User: The target is an iron-containing redox enzyme family protein from Pseudomonadota, possibly just one domain of it, and the binder is a nanobody.

Target: MSNAFRRTGDLKSIGSYPVWLQRVVHETTPHKRRVVDHELFALMRDAKLPLPTLQRFLVGIWPTIEQFPRFMAMNLKKAGYGDGPGVDMARRYLIQNIRVEQKHAEHWATWSSAAGLTLNDLRTGSDIEELEALAHWCWYVCDRADLAVAVAATNYAVEGATGEWSCVVCSQDTYARSLPDDVRVPAMRWLKVHAEYDDTHPWEALDIVATLLGHAPSAREIAHVRQAIRTSYRYMELSLDSAMMASIHGTFDETASNSSTLGFDSLNVA

Starting nanobody: DVQLQASGGGSVQAGGSLRLSCVASQNIFDKFPMGWYRQVPGSQRERVALIYRERIKYAGSVEGRFTISRDNAKNSIYLQMNNLKPEDSAVYYCRATYSKDYWGQGTQVTVSS

Here is the predicted structure of the unmutated complex.
Amino acid sequence: MSNAFRRTGDLKSIGSYPVWLQRVVHETTPHKRRVVDHELFALMRDAKLPLPTLQRFLVGIWPTIEQFPRFMAMNLKKAGYGDGPGVDMARRYLIQNIRVEQKHAEHWATWSSAAGLTLNDLRTGSDIEELEALAHWCWYVCDRADLAVAVAATNYAVEGATGEWSCVVCSQDTYARSLPDDVRVPAMRWLKVHAEYDDTHPWEALDIVATLLGHAPSAREIAHVRQAIRTSYRYMELSLDSAMMASIHGTFDETASNSSTLGFDSLNVA
Amino acid sequence: DVQLQASGGGSVQAGGSLRLSCVASQNIFDKFPMGWYRQVPGSQRERVALIYRERIKYAGSVEGRFTISRDNAKNSIYLQMNNLKPEDSAVYYCRATYSKDYWGQGTQVTVSS
């Protein structure tokens, strides 16, 4: 299908954005690196990720994948016609991207099928609750935050990091060649589509944020954007860490394994 | 190949403490899940504690009494075992999971009444 969203030009230089937003991007980049450079994706690229770990990842991320058009619809609800140039940009961007996203759940389900999972497995969900935290955060931020913060947290942060790690997996043919010939093309569709997105989608979202907030937002507005972006990356990281820590089969008591240390993920410390 | 060397076992009375160490032959600890397992003769090995990056999990039977930690500069993980009970007596193994499982040699922990 030729309806995939396509890059319409060169990437904007980070220097073309307001200084406050350049700082936000700079300050949140280490959190993005913990997601994009995560060993799970290097192992996947190299066809060395154990199948149970891949399956837990696919099941655990499914709620975010399947619901992402709804997150964008919640953001679209905030974008009244004629409410300003940033709002108008957001409305057009969200309408177009909701249309594009309709097939992405199907592509993920097809990938999951190649990994031995059924649609019922995806709908049943993960036995690892931490894998679902990202979807819960996306619901929360799209429900409670202003348009700029919600777009920054989801369309910029989650989509941007997703495009980048998809590029990592697709940077070699090794994973694709590990798949049976008869399912390889459809199983790789989700990854390849998202590897194409990483050059423009998050920068378009960043343009919307810049236009909504302008050159001199309040310190509180800047902190909200920064914190929401950081929170999205930290929940992505939590999902990846938790998939990698998946229980090895044995006599381990499942009721005994659910606690975290107090130092785990200080997202609520400002 | 990764080689793991576990040490620090011994005998202690109930209520006592021990600290186990596991040293890896390579810089692997911030890349792979690491953990401690234990085995009583005639039983399967059971997971005691797991660490990966900033994430830690414990078996319920040891939570609040045992602490897993990591020193990346020394390629080591540790298990601080406090308030030991006779049922904690076992051979303790460290483990690293990558594309396959790597196991250390066991170290015996014996807790007397």
């Amino acid at each position: 299908m030729s309806n995939a969203f396509r890059r319409t030009g060169d990437l904007k230089s980070i220097g073309s954005y307001p200084v406050w937003l350049q700082r936000v991007v700079h300050e949140t980049t280490p959190h993005k690196r913990r997601v994009v450079d995560h060993e799970l994706f290097a192992l996947m690229r190299d066809a060395k990720l154990p199948l149970p770990t891949l399956q837990r990842f696919l099941v655990g991320i499914w709620p975010t994948i399947e619901q992402f058009p709804r997150f964008m619809a919640m953001n679209l609800k905030k974008a009244g016609y004629g409410d300003g140039p940033g709002v108008d940009m957001a409305r057009r961007y969200l309408i177009q991207n909701i249309r594009v996203e309709q097939k992405h759940a199907e592509h993920w389900a097809t990938w999951s099928s190649a990994a031995g999972l059924t649609l019922n497995d995806l709908r049943t969900g993960s036995d690892i609750e931490e894998l679902e935290a990202l979807a819960h955060w996306c619901w929360y931020v799209c429900d409670r935050a202003d348009l700029a913060v919600a777009v920054a947290a989801t369309n910029y942060a989650v989509e941007g990091a997703t495009g980048e790690w998809s590029c990592v997996v697709c940077s070699q043919d090794t994973y694709a060649r590990s798949l049976p010939d008869d399912v390889r093309v459809p199983a790789m569709r989700w990854l390849k589509v998202h590897a194409e997105y990483d050059d423009t989608h998050p920068w378009e979202a960043l343009d919307i944020v810049a236009t909504l907030l302008g050159h001199a937002p309040s310190a509180r507005e800047i902190a909200h954007v920064r914190q929401a972006i950081r929170t999205s990356y930290r929940y992505m990281e939590l999902s990846l860490d938790s998939a990698m820590m998946a229980s090895i089969h044995g006599t381990f008591d499942e009721t005994a394994s659910n606690s975290s240390t107090l130092g785990f993920d200080s997202l609520n410390v400002a | 190949d990764v080689q793991l060397q576990a040490s620090g076992g011994g005998s202690v009375q109930a209520g006592g403490s021990l600290r186990l160490s596991c040293v890896a032959s390579q810089n692997i600890f911030d890349k792979f899940p690491m953990g401690w397992y234990r085995q009583v003769p005639g039983s399967q090995r059971e997971r005691v504690a797991l660490i990966y990056r900033e994430r830690i999990k414990y078996a319920g039977s040891v939570e609040g009494r045992f602490t897993i930690s990591r020193d990346n500069a020394k390629n080591s993980i540790y298990l601080q075992m406090n308030n030991l009970k006779p049922e904690d007596s076992a051979v303790y193994y460290c483990r690293a999971t990558y594309s396959k499982d790597y196991w250390g040699q066991g170290t015996q922990v014996t807790v007397s009444s």

Where does the nanobody sit?

Advisor: It is modelled against a largely helical surface, combining the target's charged R34, E39, E237 and D241 with hydrophobic M244 and M245, beside a loop carrying I248 and F252. All structures and binding effects here are computed, not measured. Numbering is sequential along each chain, not an antibody scheme. Each variant is compared with the baseline, the best design so far.

User: What does R53→I + I56→V do in CDR2?

Advisor: Predicted binding is sharply reduced, with no reliable pose. The binder's R53 forms salt bridges with the target's E237 and D241, which isoleucine cannot do. Its I56 has no stable contact, so the lost charge is the likelier cause, though the swaps are not separated.

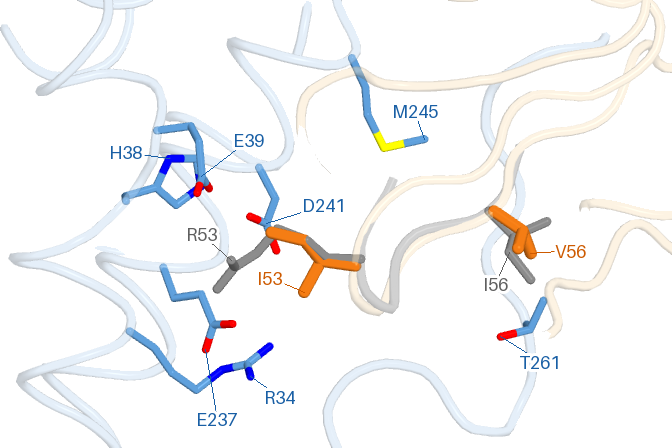
R53→I + I56→V laid onto the earlier pose near target R34, E237 and D241, with old side chains gray, new ones orange and target residues blue. In every panel, a dashed line is a polar contact in that particular model; the text goes by what most predictions agree on, which may be fewer bonds.

User: And L50→Y + R55→K, also in CDR2?

Advisor: This variant is predicted to bind far more weakly and has no dependable pose. The binder's L50 only grazes target M245, while R55 lies against L238, D241 and M245 and pairs with D241's charge. Lysine stays positive but lacks arginine's broad, flat tip; alternatively, tyrosine may crowd the interface.

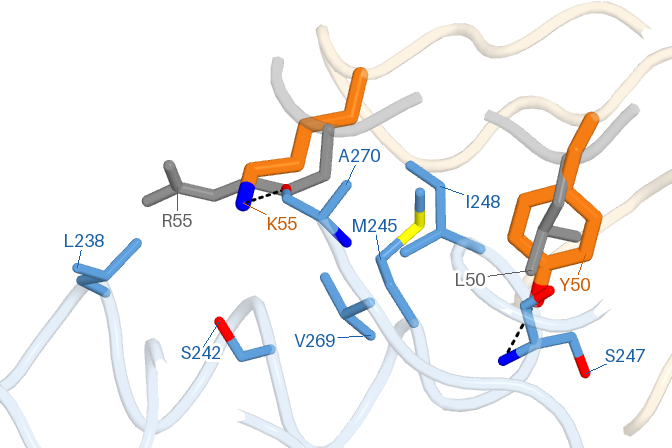
L50→Y + R55→K near target L238, M245 and I248.

User: How about K31→N + R55→N?

Advisor: The predicted effect is strongly negative, and placement becomes uncertain. In CDR1, K31 rests on target E39. Short, neutral asparagines remove positive charge there and beside target D241, so either swap could matter.

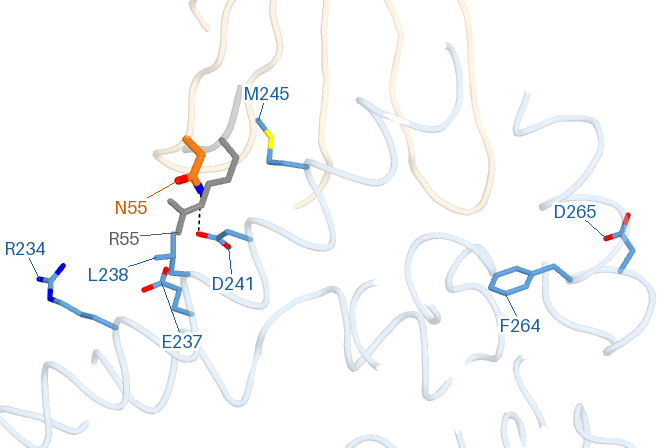
R55→N near target L238, D241 and M245.

User: What about E54→D + T97→Q, in CDR2 and CDR3?

Advisor: Predicted binding is improved, and this becomes the baseline. The shorter D54 keeps the salt bridge to target R34 and remains near E237, but is no longer close to D241, plausibly easing repulsion. Position 97 trades packing on target I248 for glancing contact with R56, M244 and A246. The pose shifts: the binder's R47 gains target A246 and a hydrogen bond to the S247 backbone, and its K57 reaches I248.

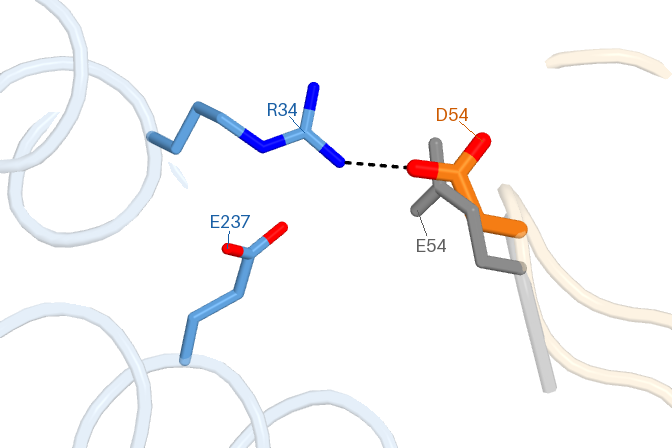
E54→D with target R34 and E237.

User: What does F32→Y do in CDR1?

Advisor: Predicted binding is weaker. Phenylalanine touches target E39 and L43, whereas tyrosine keeps only E39, perhaps because its hydroxyl suits the leucine poorly. In the shifted pose, the binder's R55 exchanges its salt bridge to target D241 for one to E130.

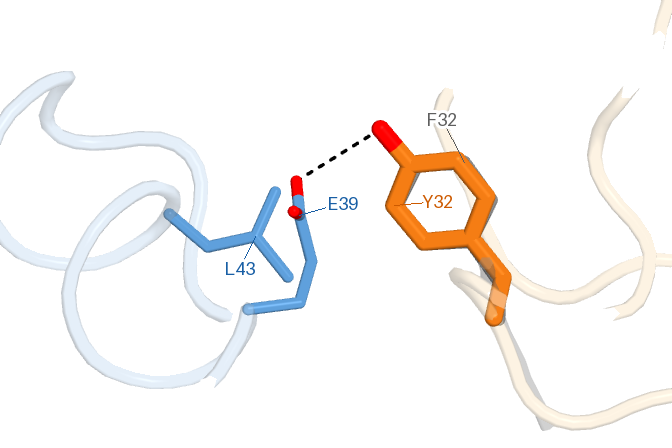
F32→Y with target E39 and L43.

User: And R53→Q + K100→W?

Advisor: Predicted binding is greatly reduced, leaving no trustworthy pose. K100 in CDR3 has no lasting target contact. Glutamine at 53 is polar but uncharged, so suspicion again falls on losing the salt bridges to target E237 and D241.

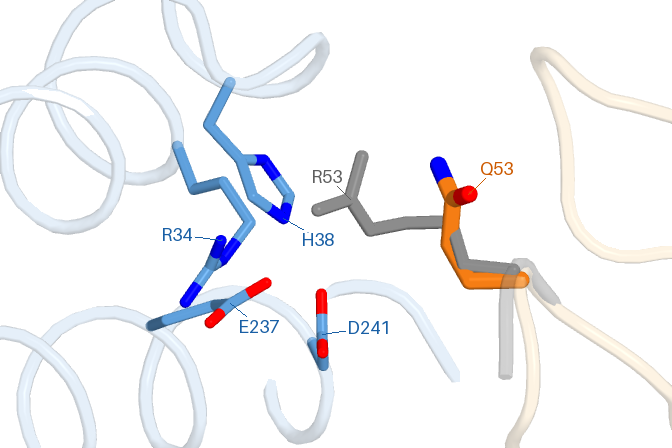
R53→Q near target R34, H38, E237 and D241.

User: What happens with I51→W + K57→W in CDR2?

Advisor: The variant is predicted to bind much more weakly, without settling into a clear pose. The binder's I51 just brushes target M245, and K57 lies across M245 and I248. Two bulky rings may not fit, but neither can be blamed individually.

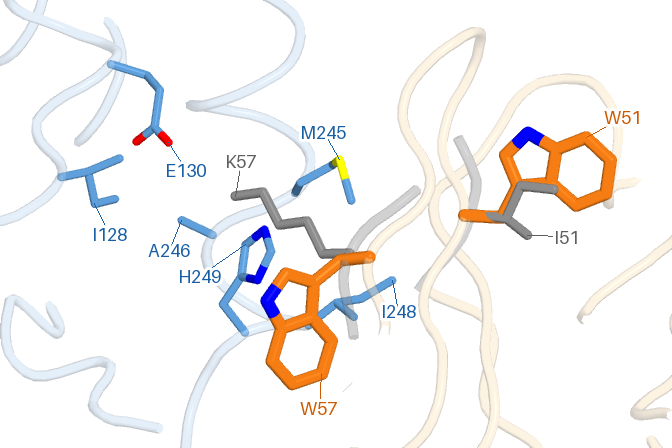
I51→W + K57→W near target E130, M245 and I248.

User: What if Q97→T restores the original residue?

Advisor: The predicted effect is negative. Threonine regains target I248, but the pose moves, taking the binder's R47 off A246 and S247, and its K57 off M245. This isolates a benefit of glutamine alongside D54, probably through how the nanobody sits, since its own contacts are faint.

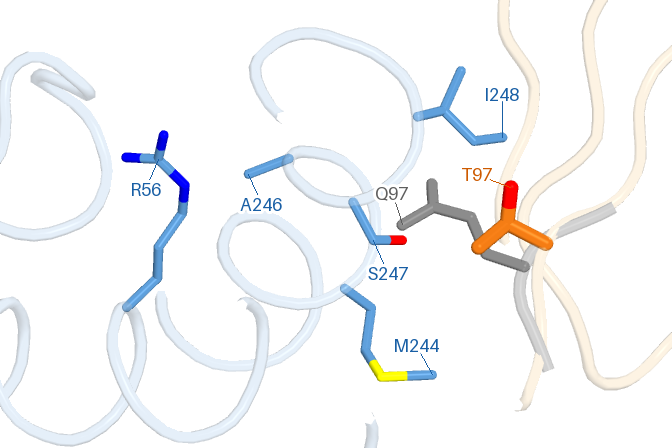
Q97→T with target M244, A246 and I248.

User: How does F32→Y + P33→V fare?

Advisor: Predicted binding is stronger, so both swaps join the baseline. The pose shifts and Y32 leaves target E39 and L43. Where proline touches only target M244, valine covers M245 too, a good match of branched hydrocarbon to flexible methionines. Since F32→Y alone is unfavorable, valine appears to drive the gain, at least with Y32 present.

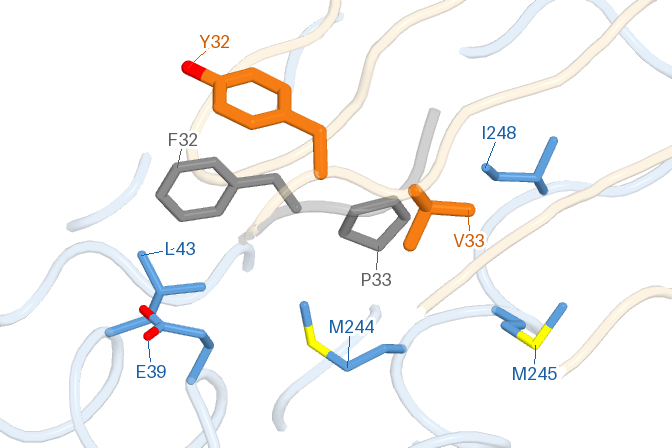
F32→Y + P33→V with target E39, L43, M244 and M245.

User: And Y52→H + R95→G, in CDR2 and CDR3?

Advisor: Predicted binding is much weaker. The binder's Y52 spans target H38, D241, M244 and M245; the smaller histidine loses H38, though it hydrogen-bonds to E39. Glycine removes R95's salt bridge to target D253. The pose also moves, drawing the binder's R55 off M245, so the cause is hard to assign.

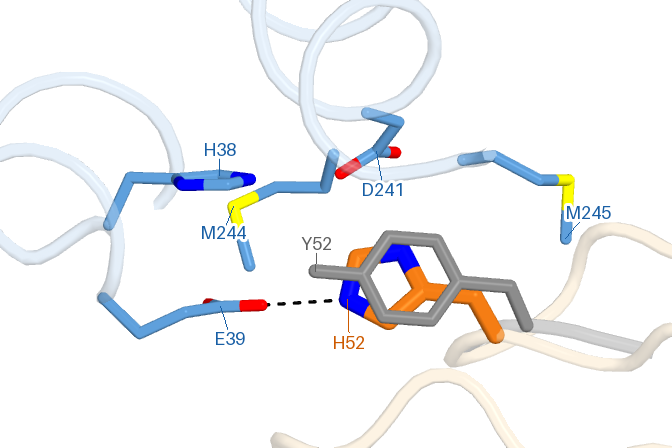
Y52→H with target H38, E39, D241, M244 and M245.

User: What about Y52→I alone?

Advisor: The predicted effect is large and negative. Isoleucine keeps target D241, M244 and M245 but misses H38, and new contacts with T251 and F252 elsewhere do not compensate. Hydrophobicity alone seems insufficient: this spot apparently needs tyrosine's long aromatic side chain.

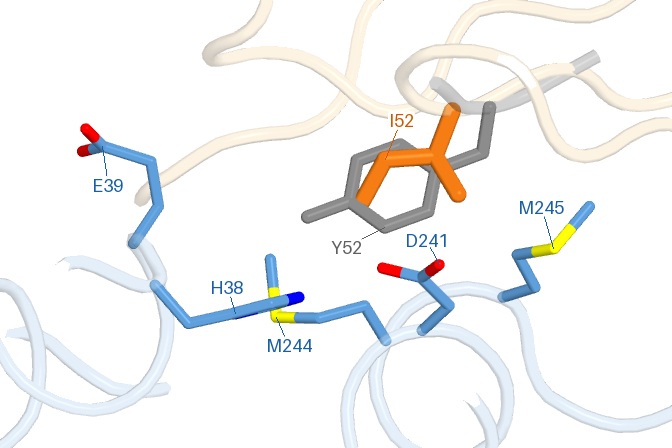
Y52→I with target H38, D241, M244 and M245.

User: And K57→Y?

Advisor: Predicted binding is reduced. In this baseline, lysine forms a salt bridge with target E130 and lays its chain against M245. Tyrosine gives up both for I248, suggesting that a flexible, positive side chain fits better.

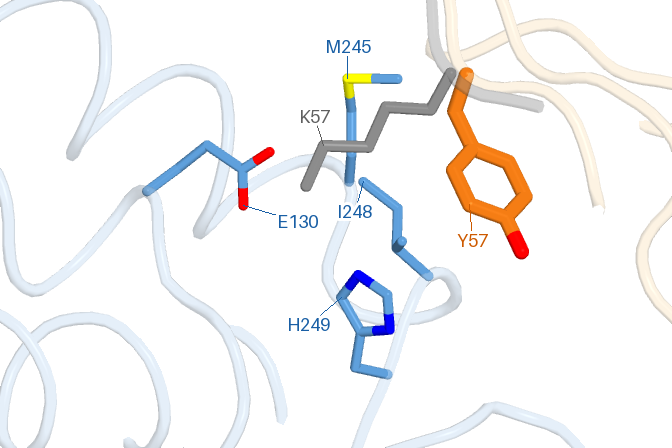
K57→Y with target E130, M245 and I248.

User: What does V33→P + I56→T do?

Advisor: This variant is predicted to bind far more weakly. Proline keeps target M244 but loses M245, while position 56 has no stable contact either way. The pose shifts, separating the binder's L50 from M245 and breaking D54's salt bridge to target R34. That fits a role for valine, although the threonine may contribute.

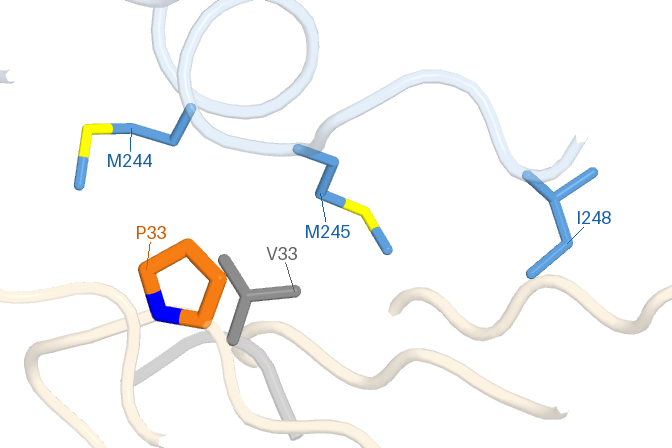
V33→P with target M244, M245 and I248.

User: How about I51→Y?

Advisor: Predicted binding is improved, making this the baseline. Isoleucine has no consistent contact here and tyrosine only skims target M245, so local contacts explain little. The gains lie in the binder's framework: Y37 and R47 meet target F252, and R45 forms a salt bridge with E254. The effect may be indirect.

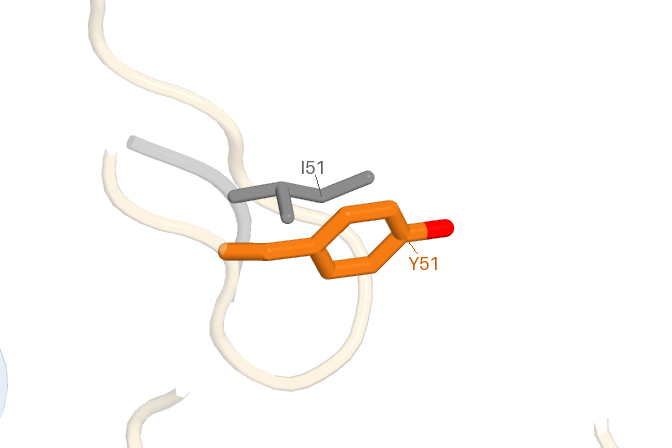
I51→Y, with no target residue close enough to be drawn.

User: And R55→G + A59→G in CDR2?

Advisor: Predicted binding is sharply reduced, and no reliable pose emerges. The binder's A59 hardly reaches target I248, whereas removing R55's side chain forfeits L238, M245 and the D241 salt bridge. That seems the greater loss, though two glycines could also loosen the loop.

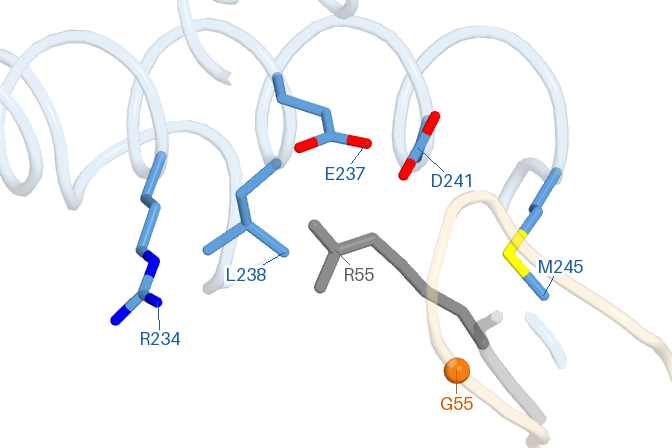
R55→G laid onto the earlier pose near target L238, D241 and M245.

User: What about Y52→H + R95→K?

Advisor: The predicted effect is strongly negative. Histidine again gains a hydrogen bond to target E39 and loses H38. R95 now rests on target F252, which lysine only grazes, and the binder's R45 and R47 also lose F252. Keeping the charge at 95 does not rescue the pair, but either swap could be responsible.

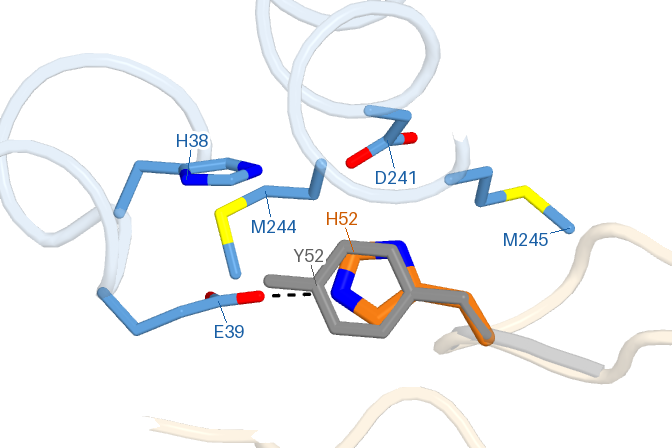
Y52→H with target H38, E39, D241, M244 and M245.

User: And R53→Y?

Advisor: Predicted binding is far weaker, with no credible pose. As a lone swap, this shows that arginine matters here. Its salt bridges to target E237 and D241, which tyrosine cannot form, apparently outweigh any repulsion from the target's nearby R34.

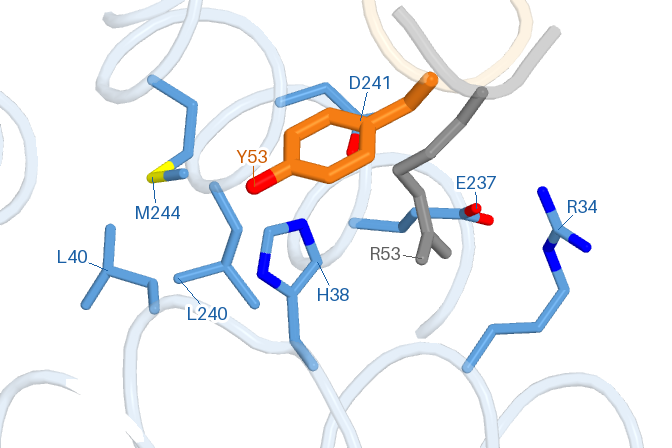
R53→Y laid onto the earlier pose near target R34, E237 and D241.

User: Which design comes out best overall?

Advisor: The one carrying F32→Y + P33→V + I51→Y + E54→D + T97→Q. It is predicted to bind far more tightly than the start, with a confidently modelled interface.

Its sequence: DVQLQASGGGSVQAGGSLRLSCVASQNIFDKYVMGWYRQVPGSQRERVALYYRDRIKYAGSVEGRFTISRDNAKNSIYLQMNNLKPEDSAVYYCRAQYSKDYWGQGTQVTVSS

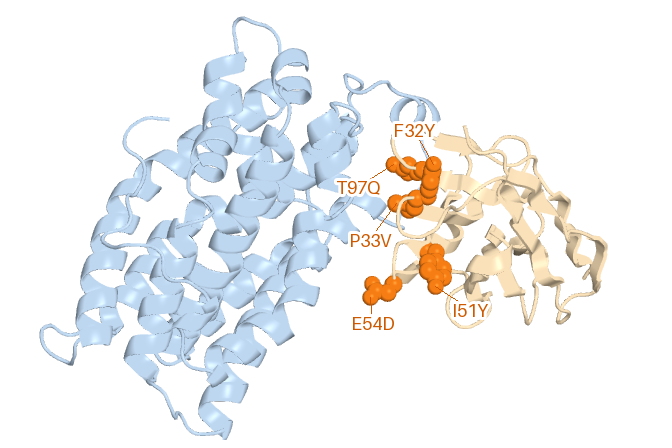
The final complex, with the target pale blue, the binder pale orange and side chains that differ from the start as orange spheres.

User: So what does this target want from a binder?

Advisor: The predictions favor a CDR2 that matches its charges: arginines at 53 and 55 against the target's acidic E237/D241 patch, and an acid at 54 facing R34. They also favor covering target M244 and M245, using valine at 33, tyrosine at 52 reaching to H38, and a flexible lysine at 57.

Around that core, the binder's Y37, R45, R47, R95 and W103 gather about target F252, and its Y98 meets E39 and L43, though none of these is varied alone. Tyrosine at 51 and glutamine at 97 seem to help indirectly.

The predictions argue against replacing R53 or R55, shrinking Y52, putting an aromatic ring at 57, or introducing Y32 without V33. For R55, that rests on paired swaps only.